The target is nicotinate-nucleotide adenylyltransferase from Bacteroidota.

Target sequence: MIHQNPSKIFRVVVYGPESTGKTTLCQDLAAHYKTQWVPEFARLYLQKKWDKKREVCSIEDLPLIAKGQMELENQLITKANKILFCDTNILVTQIWSETHFDGYCDPIIKQTVDQVHYDFYLLTGIDVPWEQDDLRDRPNDRKNMFKYFHKNLISKDLKFKYIKGSREKRIKTAQTAIDSIFLLDAESERL

Starting antibody Fv, with heavy (HC) and light (LC) chains each numbered sequentially: VH: QVQLQQPGAELVRPGASVKLSCKASGYNFTDRWMNWFKQRPDQGLEWIGRIFGKIDFGHYNQKFKDKAILTVDRSSSTAYMQLSSLTSEDSAVYYCTRRRVDKDTAGGFTYWGQGTSVTVSS VL: DVVMTQTPLSLPVSLGDQASISCRSSQTLKSSFGMTDYHWYLQKPGQSPKLLIYKARNLVSGVPDRFSGSGSGTDFTLKISRVEAEDLGVYFCSQTRLFPRTFGGGTKLEIK

Computed backbone of the complex, before any changes:
């Protein structure tokens, strides 16, 4: 079972196709808000598998990746200062499963997606160059992948902000969106 | 067992539209991509696109983006392809098909409908 | 788009002959991890295509072991060690590494 620990900490997911600058944005935002960020567990897990076995991701890896990602989030949220920035989440794992395994997704992942809560999504644009590496084997059709990520947010009625442009513009756009939410919440809670 | 059911033939006039159906059974219809192919006589198959019924998301071959619209009806487990502005070049057999998923990755296209023969004649 | 070029277009045989069909892709179909995402199909008259071999050399369950697939990169071969009457029809290679998915033009295996 995969369980998200309850917390008052605001969870922001950096979300989008591969090679769209998610990790850099996560790190920059965590530095600005003086808080923690959750690295992408899949990268560590799959690189270790490749190094040891010369095998790519299989169906059985995805529930283990989802579990590892949640365990890391649960650890880091206890150290977070008001906000936790997540470099991907279980919804990204579901999308990866659906695109890699022809729509298939392990029931544990699907059930967990329906049970977890994230407060805000930062949808990263494809205006950064594609980079090939050992773990990334989908170099084409980035525009279709972006549309698919976007459609998933809309279909689930999830709150998000589209993030594009230079590194500095991306940070400023994200900060403005997040600060607006906190200002509104602070005003609500004064009473 | 997976089954994909298509009507056998459609006769249509130039300039008209036609809506082809593919009724799926034997699996959870919304959990898999449905692919569509065109095959003209003595030719290989051309990939038109695919649709993921869970979120009504279509992924199209650029060649067909102005020719085909893919939709689903979840309640009847039926995928549809509408072809517009028909010409003789659209006369072909149209297949719906689904990939098999194995341990390591999705394989080739394993489950096929019987095909719908579309004839465009004046 | 990845172009899949099959040769020959027609392959007349006698029953019991060995048959060999070639397919060439316009781009490598080998991933950075060495996986090969190409497949072979047989289409008999009046039927939909049937998958015979997936991911280069893996036989679909129920396909006789007289069928074999080989090759990597851009050059691929399907072999039938002893052709039987049930093997007649049109053979297609296809790739699923890149979008759009593409098929070869076909090779008709027929009796002399």
């Amino acid at each position: 079972m995969i369980h998200q620990n309850p917390s008052k900490i605001f969870r922001v997911v950096v979300y989008g196709p591969e090679s769209t600058g998610k990790t850099t944005l996560c790190q920059d935002l965590a530095a600005h808000y003086k808080t923690q960020w959750v690295p992408e567990f899949a990268r560590l897990y799959l690189q270790k598998k490749w190094d040891k076995k010369r095998e790519v991701c299989s169906i059985e890896d995805l529930p283990l990746i989802a579990k590892g990602q949640m365990e890391l989030e649960n650890q880091l949220i206890t150290k977070a200062n008001k906000i936790l920035f997540c470099d991907t989440n279980i919804l990204v794992t579901q999308i990866w499963s659906e695109t890699h395994f022809d729509g298939y997704c392990d029931p544990i992942i699907k059930q967990t997606v329906d049970q977890v809560h994230y407060d805000f999504y930062l949808l990263t644009g494809i205006d950064v160059p594609w980079e090939q590496d050992d773990l990334r084997d989908r170099p084409n059709d980035r525009k279709n992948m972006f549309k698919y990520f976007h459609k998933n947010l809309i279909s689930k009625d999830l709150k998000f902000k589209y993030i594009k442009g230079s590194r500095e513009k991306r940070i400023k756009t994200a900060q403005t969106a997040i600060d607006s939410i906190f200002l509104l919440d602070a005003e609500s809670e004064r009473l | 067992q997976v089954q994909l059911q298509q009507p056998g033939a459609e006769l249509v006039r130039p300039g008209a539209s036609v809506k082809l159906s593919c009724k799926a059974s034997g699996y959870n219809f919304t959990d898999r991509w449905m692919n569509w192919f065109k095959q003209r006589p003595d030719q290989g198959l051309e990939w038109i696109g695919r649709i993921f019924g869970k979120i009504d998301f279509g992924h199209y071959n650029q060649k067909f983006k102005d020719k085909a619209i893919l939709t689903v009806d979840r309640s009847s487990s039926t995928a549809y392809m509408q072809l517009s502005s028909l010409t003789s070049e659209d006369s072909a057999v149209y297949y719906c098909t689904r990939r098999r998923v194995d341990k390591d990755t999705a394989g080739g296209f394993t489950y096929w409908g019987q095909g719908t023969s579309v004839t465009v004649s004046s | 788009d990845v172009v899949m070029t099959q040769t020959p277009l027609s392959l007349p045989v006698s029953l019991g002959d060995q048959a060999s069909i070639s397919c060439r892709s316009s781009q490598t179909l080998k991933s950075s991890f060495g996986m090969t995402d190409y497949h072979w199909y047989l289409q008999k008259p009046g039927q939909s295509p049937k998958l015979l071999i997936y991911k280069a050399r893996n036989l679909v369950s129920g396909v006789p072991d007289r069928f074999s697939g080989s090759g990597s990169g851009t050059d691929f071969t399907l072999k039938i060690s002893r052709v039987e009457a049930e093997d007649l029809g049109v053979y297609f290679c296809s790739q699923t590494r890149l979008f759009p998915r593409t098929f070869g033009g076909g090779t008709k295996l027929e009796i002399k």

All structures and binding changes here are computed, not measured.

Problem: What verdict would you give HC R to L at position 32 and LC L to E at position 98?

Solution: Strongly unfavourable; predicted binding plunges. HC position 32 trades target Y104 for G103, and LC E98 brings a negative charge near target D141, probably a repulsive pairing. The pose shifts, breaking HC K54's salt bridge to target E98.

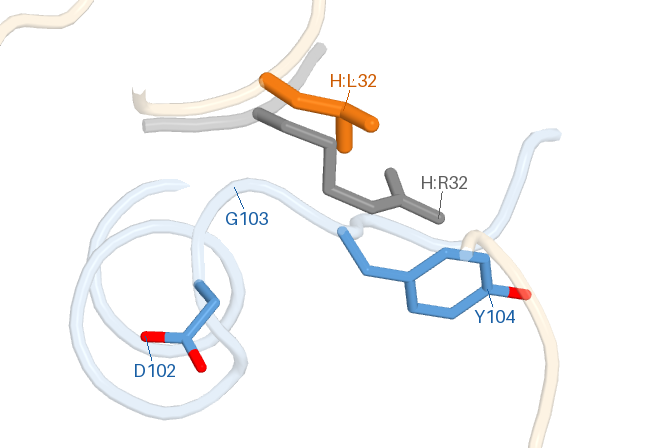
HC R to L at position 32 near target G103 and Y104, with the old side chain gray, the new orange and the target blue. These views use one predicted model apiece and draw its polar contacts as dashes; some don't hold up in repeat predictions, and the text doesn't count them.

Problem: Classify four HC edits together: D to P at position 31, I to V at 55, F to L at 57 and D to N at 104.

Solution: Highly detrimental, by prediction. No reliable pose emerges. Originally, HC D31 pairs with target K110, while HC I55 and F57 cover target Y148 and K151. Removing that charge and shrinking both hydrophobic side chains may cost too much at once.

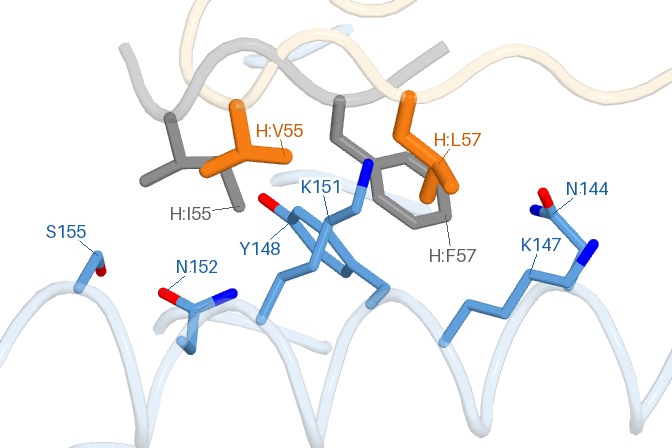
HC I to V at position 55 and F to L at 57, beside target Y148 and K151.

Problem: Which direction does binding move with HC D to A at position 104 and T to K at 105?

Solution: Nowhere; the prediction stays about flat. Both original residues only graze the target around F101, and neither replacement makes a lasting contact, so there seems little to lose.

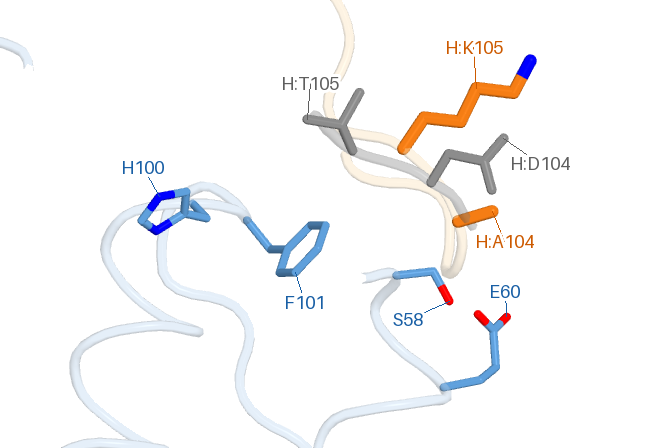
HC D to A at position 104 and T to K at 105, near target S58 and F101.

Problem: What is the verdict on HC H to Y at position 59 and D to S at 104?

Solution: Unfavourable; predicted binding goes down. HC H59 hydrogen-bonds to target N144, whereas the longer tyrosine bonds to target D141 instead. HC S104 remains peripheral. The original bond may suit this spot better, but neither edit is tested alone.

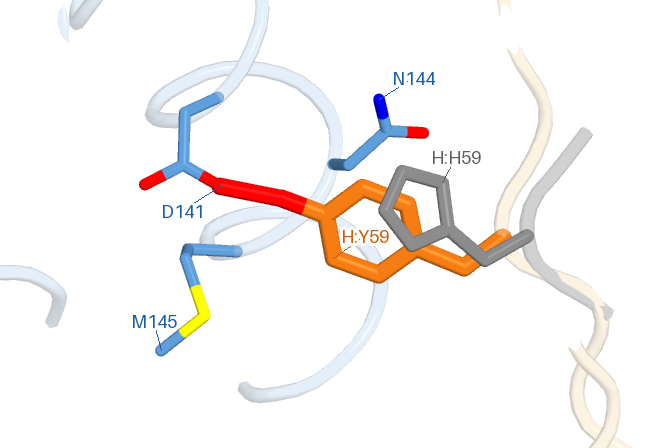
HC H to Y at position 59, beside target D141 and N144.

Problem: How would you classify HC F to L at position 57 and D to F at 104, with LC S to D at 31 and F to H at 33?

Solution: Roughly neutral in the model. HC L57 keeps only Y148 of four target neighbours, and LC H33 only V56 of five. HC F104, however, now rests against target E55, V56 and S58, perhaps offsetting those losses.

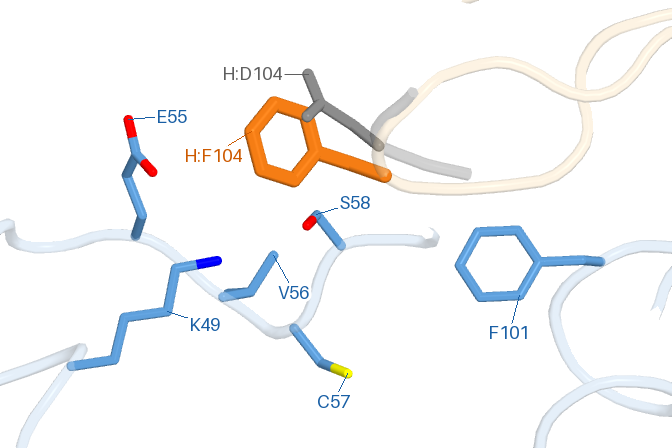
HC D to F at position 104, near target E55, V56 and S58.

Problem: Where does binding go with HC M to I at position 34, T to N at 105 and A to D at 106, plus LC F to W at 99?

Solution: It is predicted to stay about level. LC W99 turns a glancing contact into a hydrogen bond with target D141, and HC N105 settles against target F101. HC I34 and D106 make no stable contact. The added interactions bring no evident benefit.

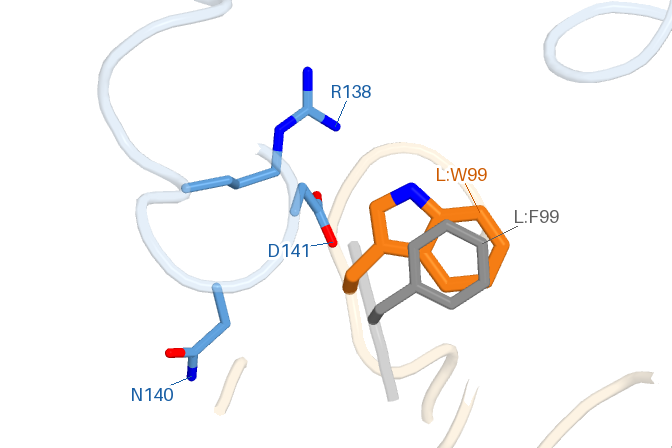
LC F to W at position 99, beside target N140 and D141.

Problem: How would you judge HC R to N at position 50, I to Q at 55 and D to E at 104, with LC F to M at 33?

Solution: Very unfavourable; predicted binding collapses, leaving no dependable pose. HC I55 loses its hydrophobic character beside target Y148, and LC F33 loses the ring that lay against target W50 and V56. Either could matter, as could the other edits.

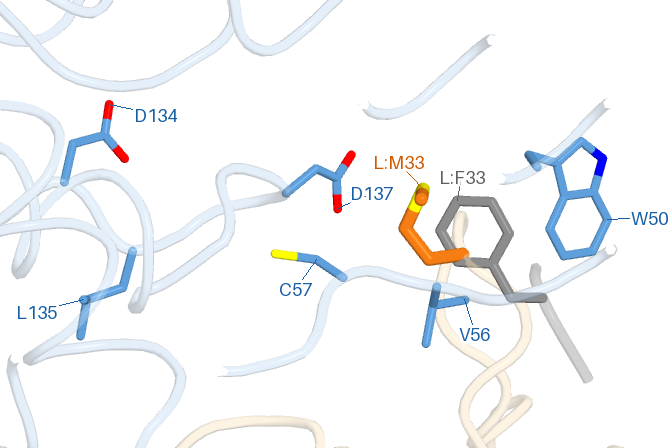
LC F to M at position 33, near target W50, V56 and L135.

Problem: Classify these HC edits: R to I at position 32, H to N at 59, R to L at 99 and D to L at 104.

Solution: Severely detrimental in the model, which cannot place the antibody with confidence. HC R32 and R99 originally lie against target Y104 and D102, and HC H59 bonds to target N144. Removing two positive charges near an acidic residue is one plausible cause.

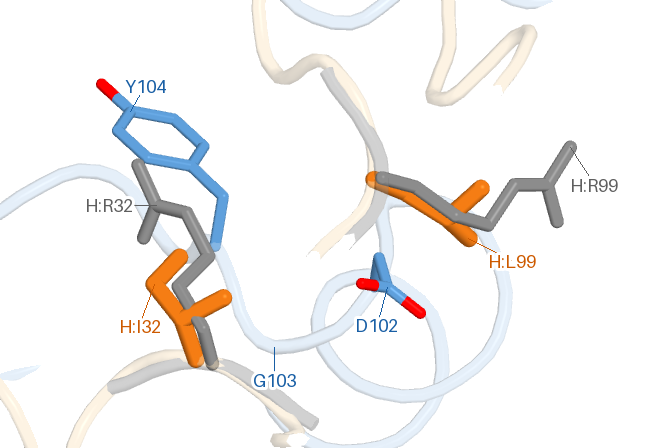
HC R to I at position 32 and R to L at 99, near target D102 and Y104.

Problem: Which way does binding move with HC D to W at position 31, F to L at 52 and G to A at 58, plus LC F to Y at 33?

Solution: Sharply downward, by prediction. HC W31 touches target K110 but cannot form the old salt bridge. HC L52 keeps target Y148 while losing E98 and G103, and LC Y33 loses target L135 and D137. Together, these losses probably loosen the fit.

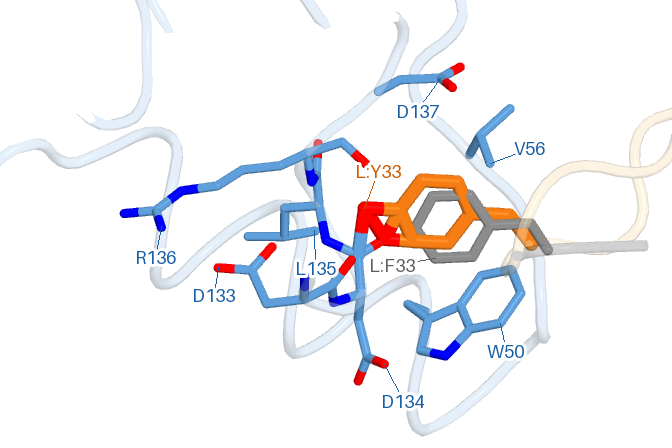
LC F to Y at position 33, near target W50, V56 and D134.

Problem: What verdict suits HC D to R at position 56 and LC S to Y at 31?

Solution: Unfavourable; expected binding falls. HC position 56 skims target K151 before and after, while LC Y31 makes fuller contact with target D137. Arginine near lysine may be unwelcome, but the contacts offer no clear explanation.

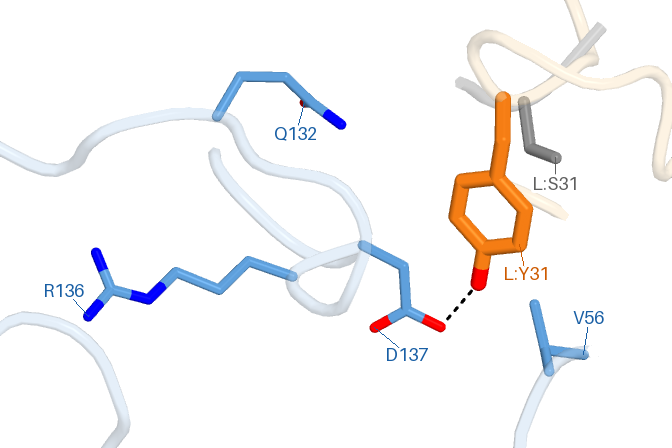
LC S to Y at position 31, beside target D137.

Problem: How would you class HC K to I at position 103 with LC R to D at 97?

Solution: Strongly detrimental to predicted affinity. HC I103 keeps the backbone hydrogen bond to target I59 and adds contact with E60. LC position 97 moves from brushing target D137 to brushing P139. Both edits remove positive charge near acidic target residues, which may explain the drop.

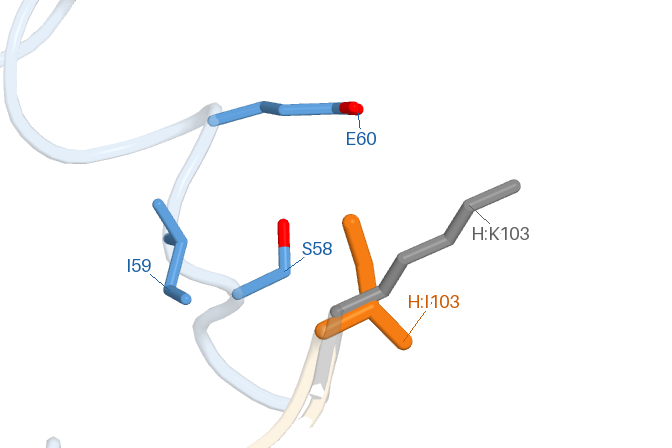
HC K to I at position 103, beside target I59 and E60.

Problem: In which direction do HC F to M at position 57 and LC F to L at 99 take binding?

Solution: Steeply downward in the model. HC M57 loses target N144, although LC L99 gains it, along with D141. Elsewhere, LC F33 leaves target V56, and HC K54 approaches the similarly charged target K110. These knock-on changes may matter more than the local ones.

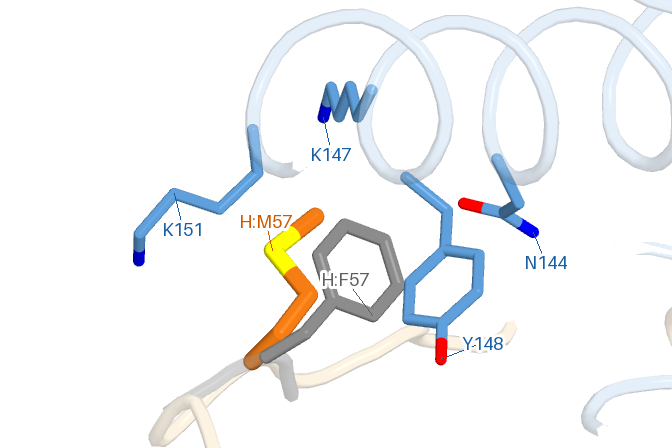
HC F to M at position 57, beside target K147, Y148 and K151.

Problem: What is your verdict on HC F to K at position 52 and LC S to I at 31?

Solution: Decidedly unfavourable; predicted binding drops far. HC K52 forms a salt bridge to target E98, but HC K54 loses its own, and the ring against target Y148 is gone. LC I31 makes no lasting contact. The likely net effect is lost packing with no extra charge pair.

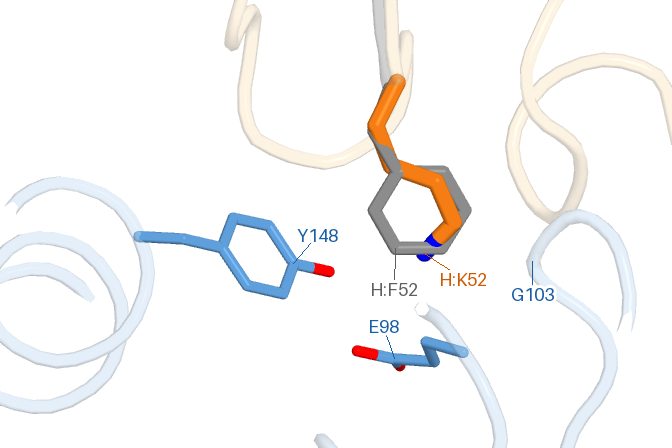
HC F to K at position 52, near target E98 and Y148.

Problem: Classify HC K to R at position 54 together with HC D to T at 102.

Solution: Enhancing, by prediction, and both edits carry forward into a new running best. HC R54 keeps the salt bridge to target E98 and adds a hydrogen bond to N152, since arginine's broad tip can serve several partners. HC T102, like the aspartate, only grazes target I59 and F101. The arginine looks responsible, though it is not tested alone.

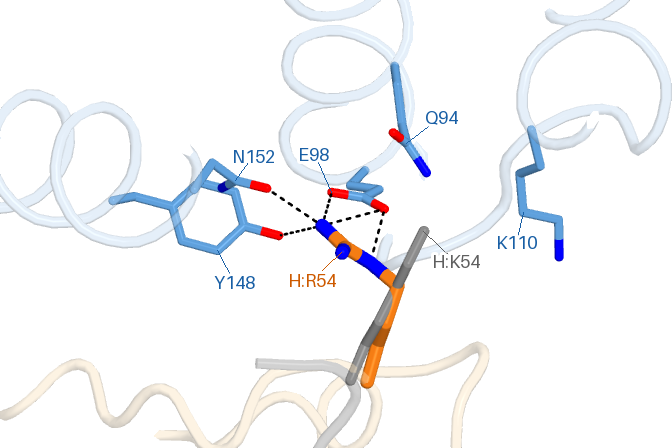
HC K to R at position 54, beside target E98 and N152.

Problem: Which way does binding go with HC D to F at position 104, plus LC S to R at 32, T to N at 36 and L to P at 98?

Solution: Upward, the model predicts, and all four edits join the running best. The pose shifts. LC position 32 gives up a hydrogen bond to target R136's backbone for salt bridges to E18 and E40, packing against L46 and a backbone bond to C57. Previously peripheral, HC position 104 now lies against target E60 and takes over HC K103's backbone bond to target I59. LC N36 and P98 make no stable contact. The new charge pairs plausibly help, but no edit earns sole credit.

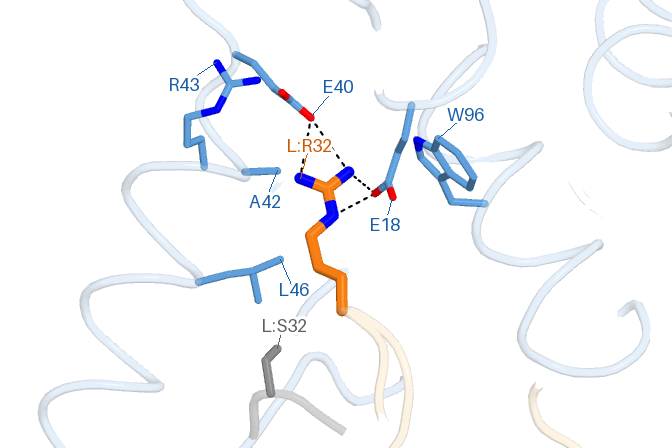
LC S to R at position 32 near target E18, E40 and L46, with the old binder laid onto the new pose.

The overall best combines the edits of the last two trials and is predicted to bind far better than the start: VH: QVQLQQPGAELVRPGASVKLSCKASGYNFTDRWMNWFKQRPDQGLEWIGRIFGRIDFGHYNQKFKDKAILTVDRSSSTAYMQLSSLTSEDSAVYYCTRRRVTKFTAGGFTYWGQGTSVTVSS VL: DVVMTQTPLSLPVSLGDQASISCRSSQTLKSRFGMNDYHWYLQKPGQSPKLLIYKARNLVSGVPDRFSGSGSGTDFTLKISRVEAEDLGVYFCSQTRPFPRTFGGGTKLEIK

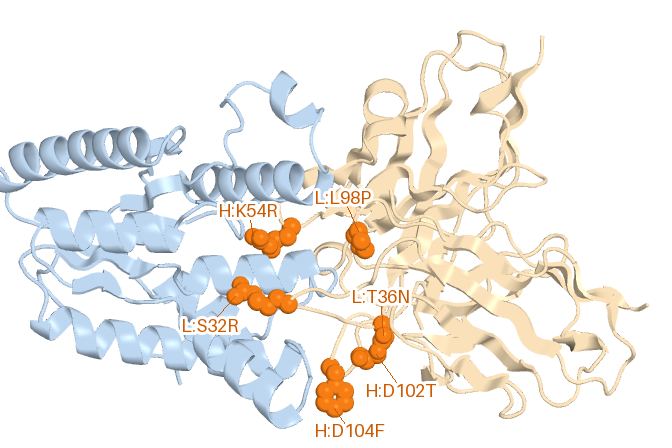
The final complex, with the target pale blue, the binder pale orange and changed side chains as orange spheres.

The predictions favour a hydrophobic core around target Y148, supplied by HC W33, F52, I55 and F57, with HC H59 bonding to neighbouring target N144. HC position 57 tolerates leucine in one combination. Rings also suit LC position 33, against target W96, H100 and F101 in the final pose, and HC position 104, beside target E60.

Around this packing, they favour positive side chains facing acidic ones: HC R54 with target E98, LC R32 with target E18 and E40, HC K103 with target E60, and HC R99 near target D102. Because edits come in groups, the warnings are tentative: avoid stripping those charges, placing an acid near target D141, or giving up the ring at HC position 52.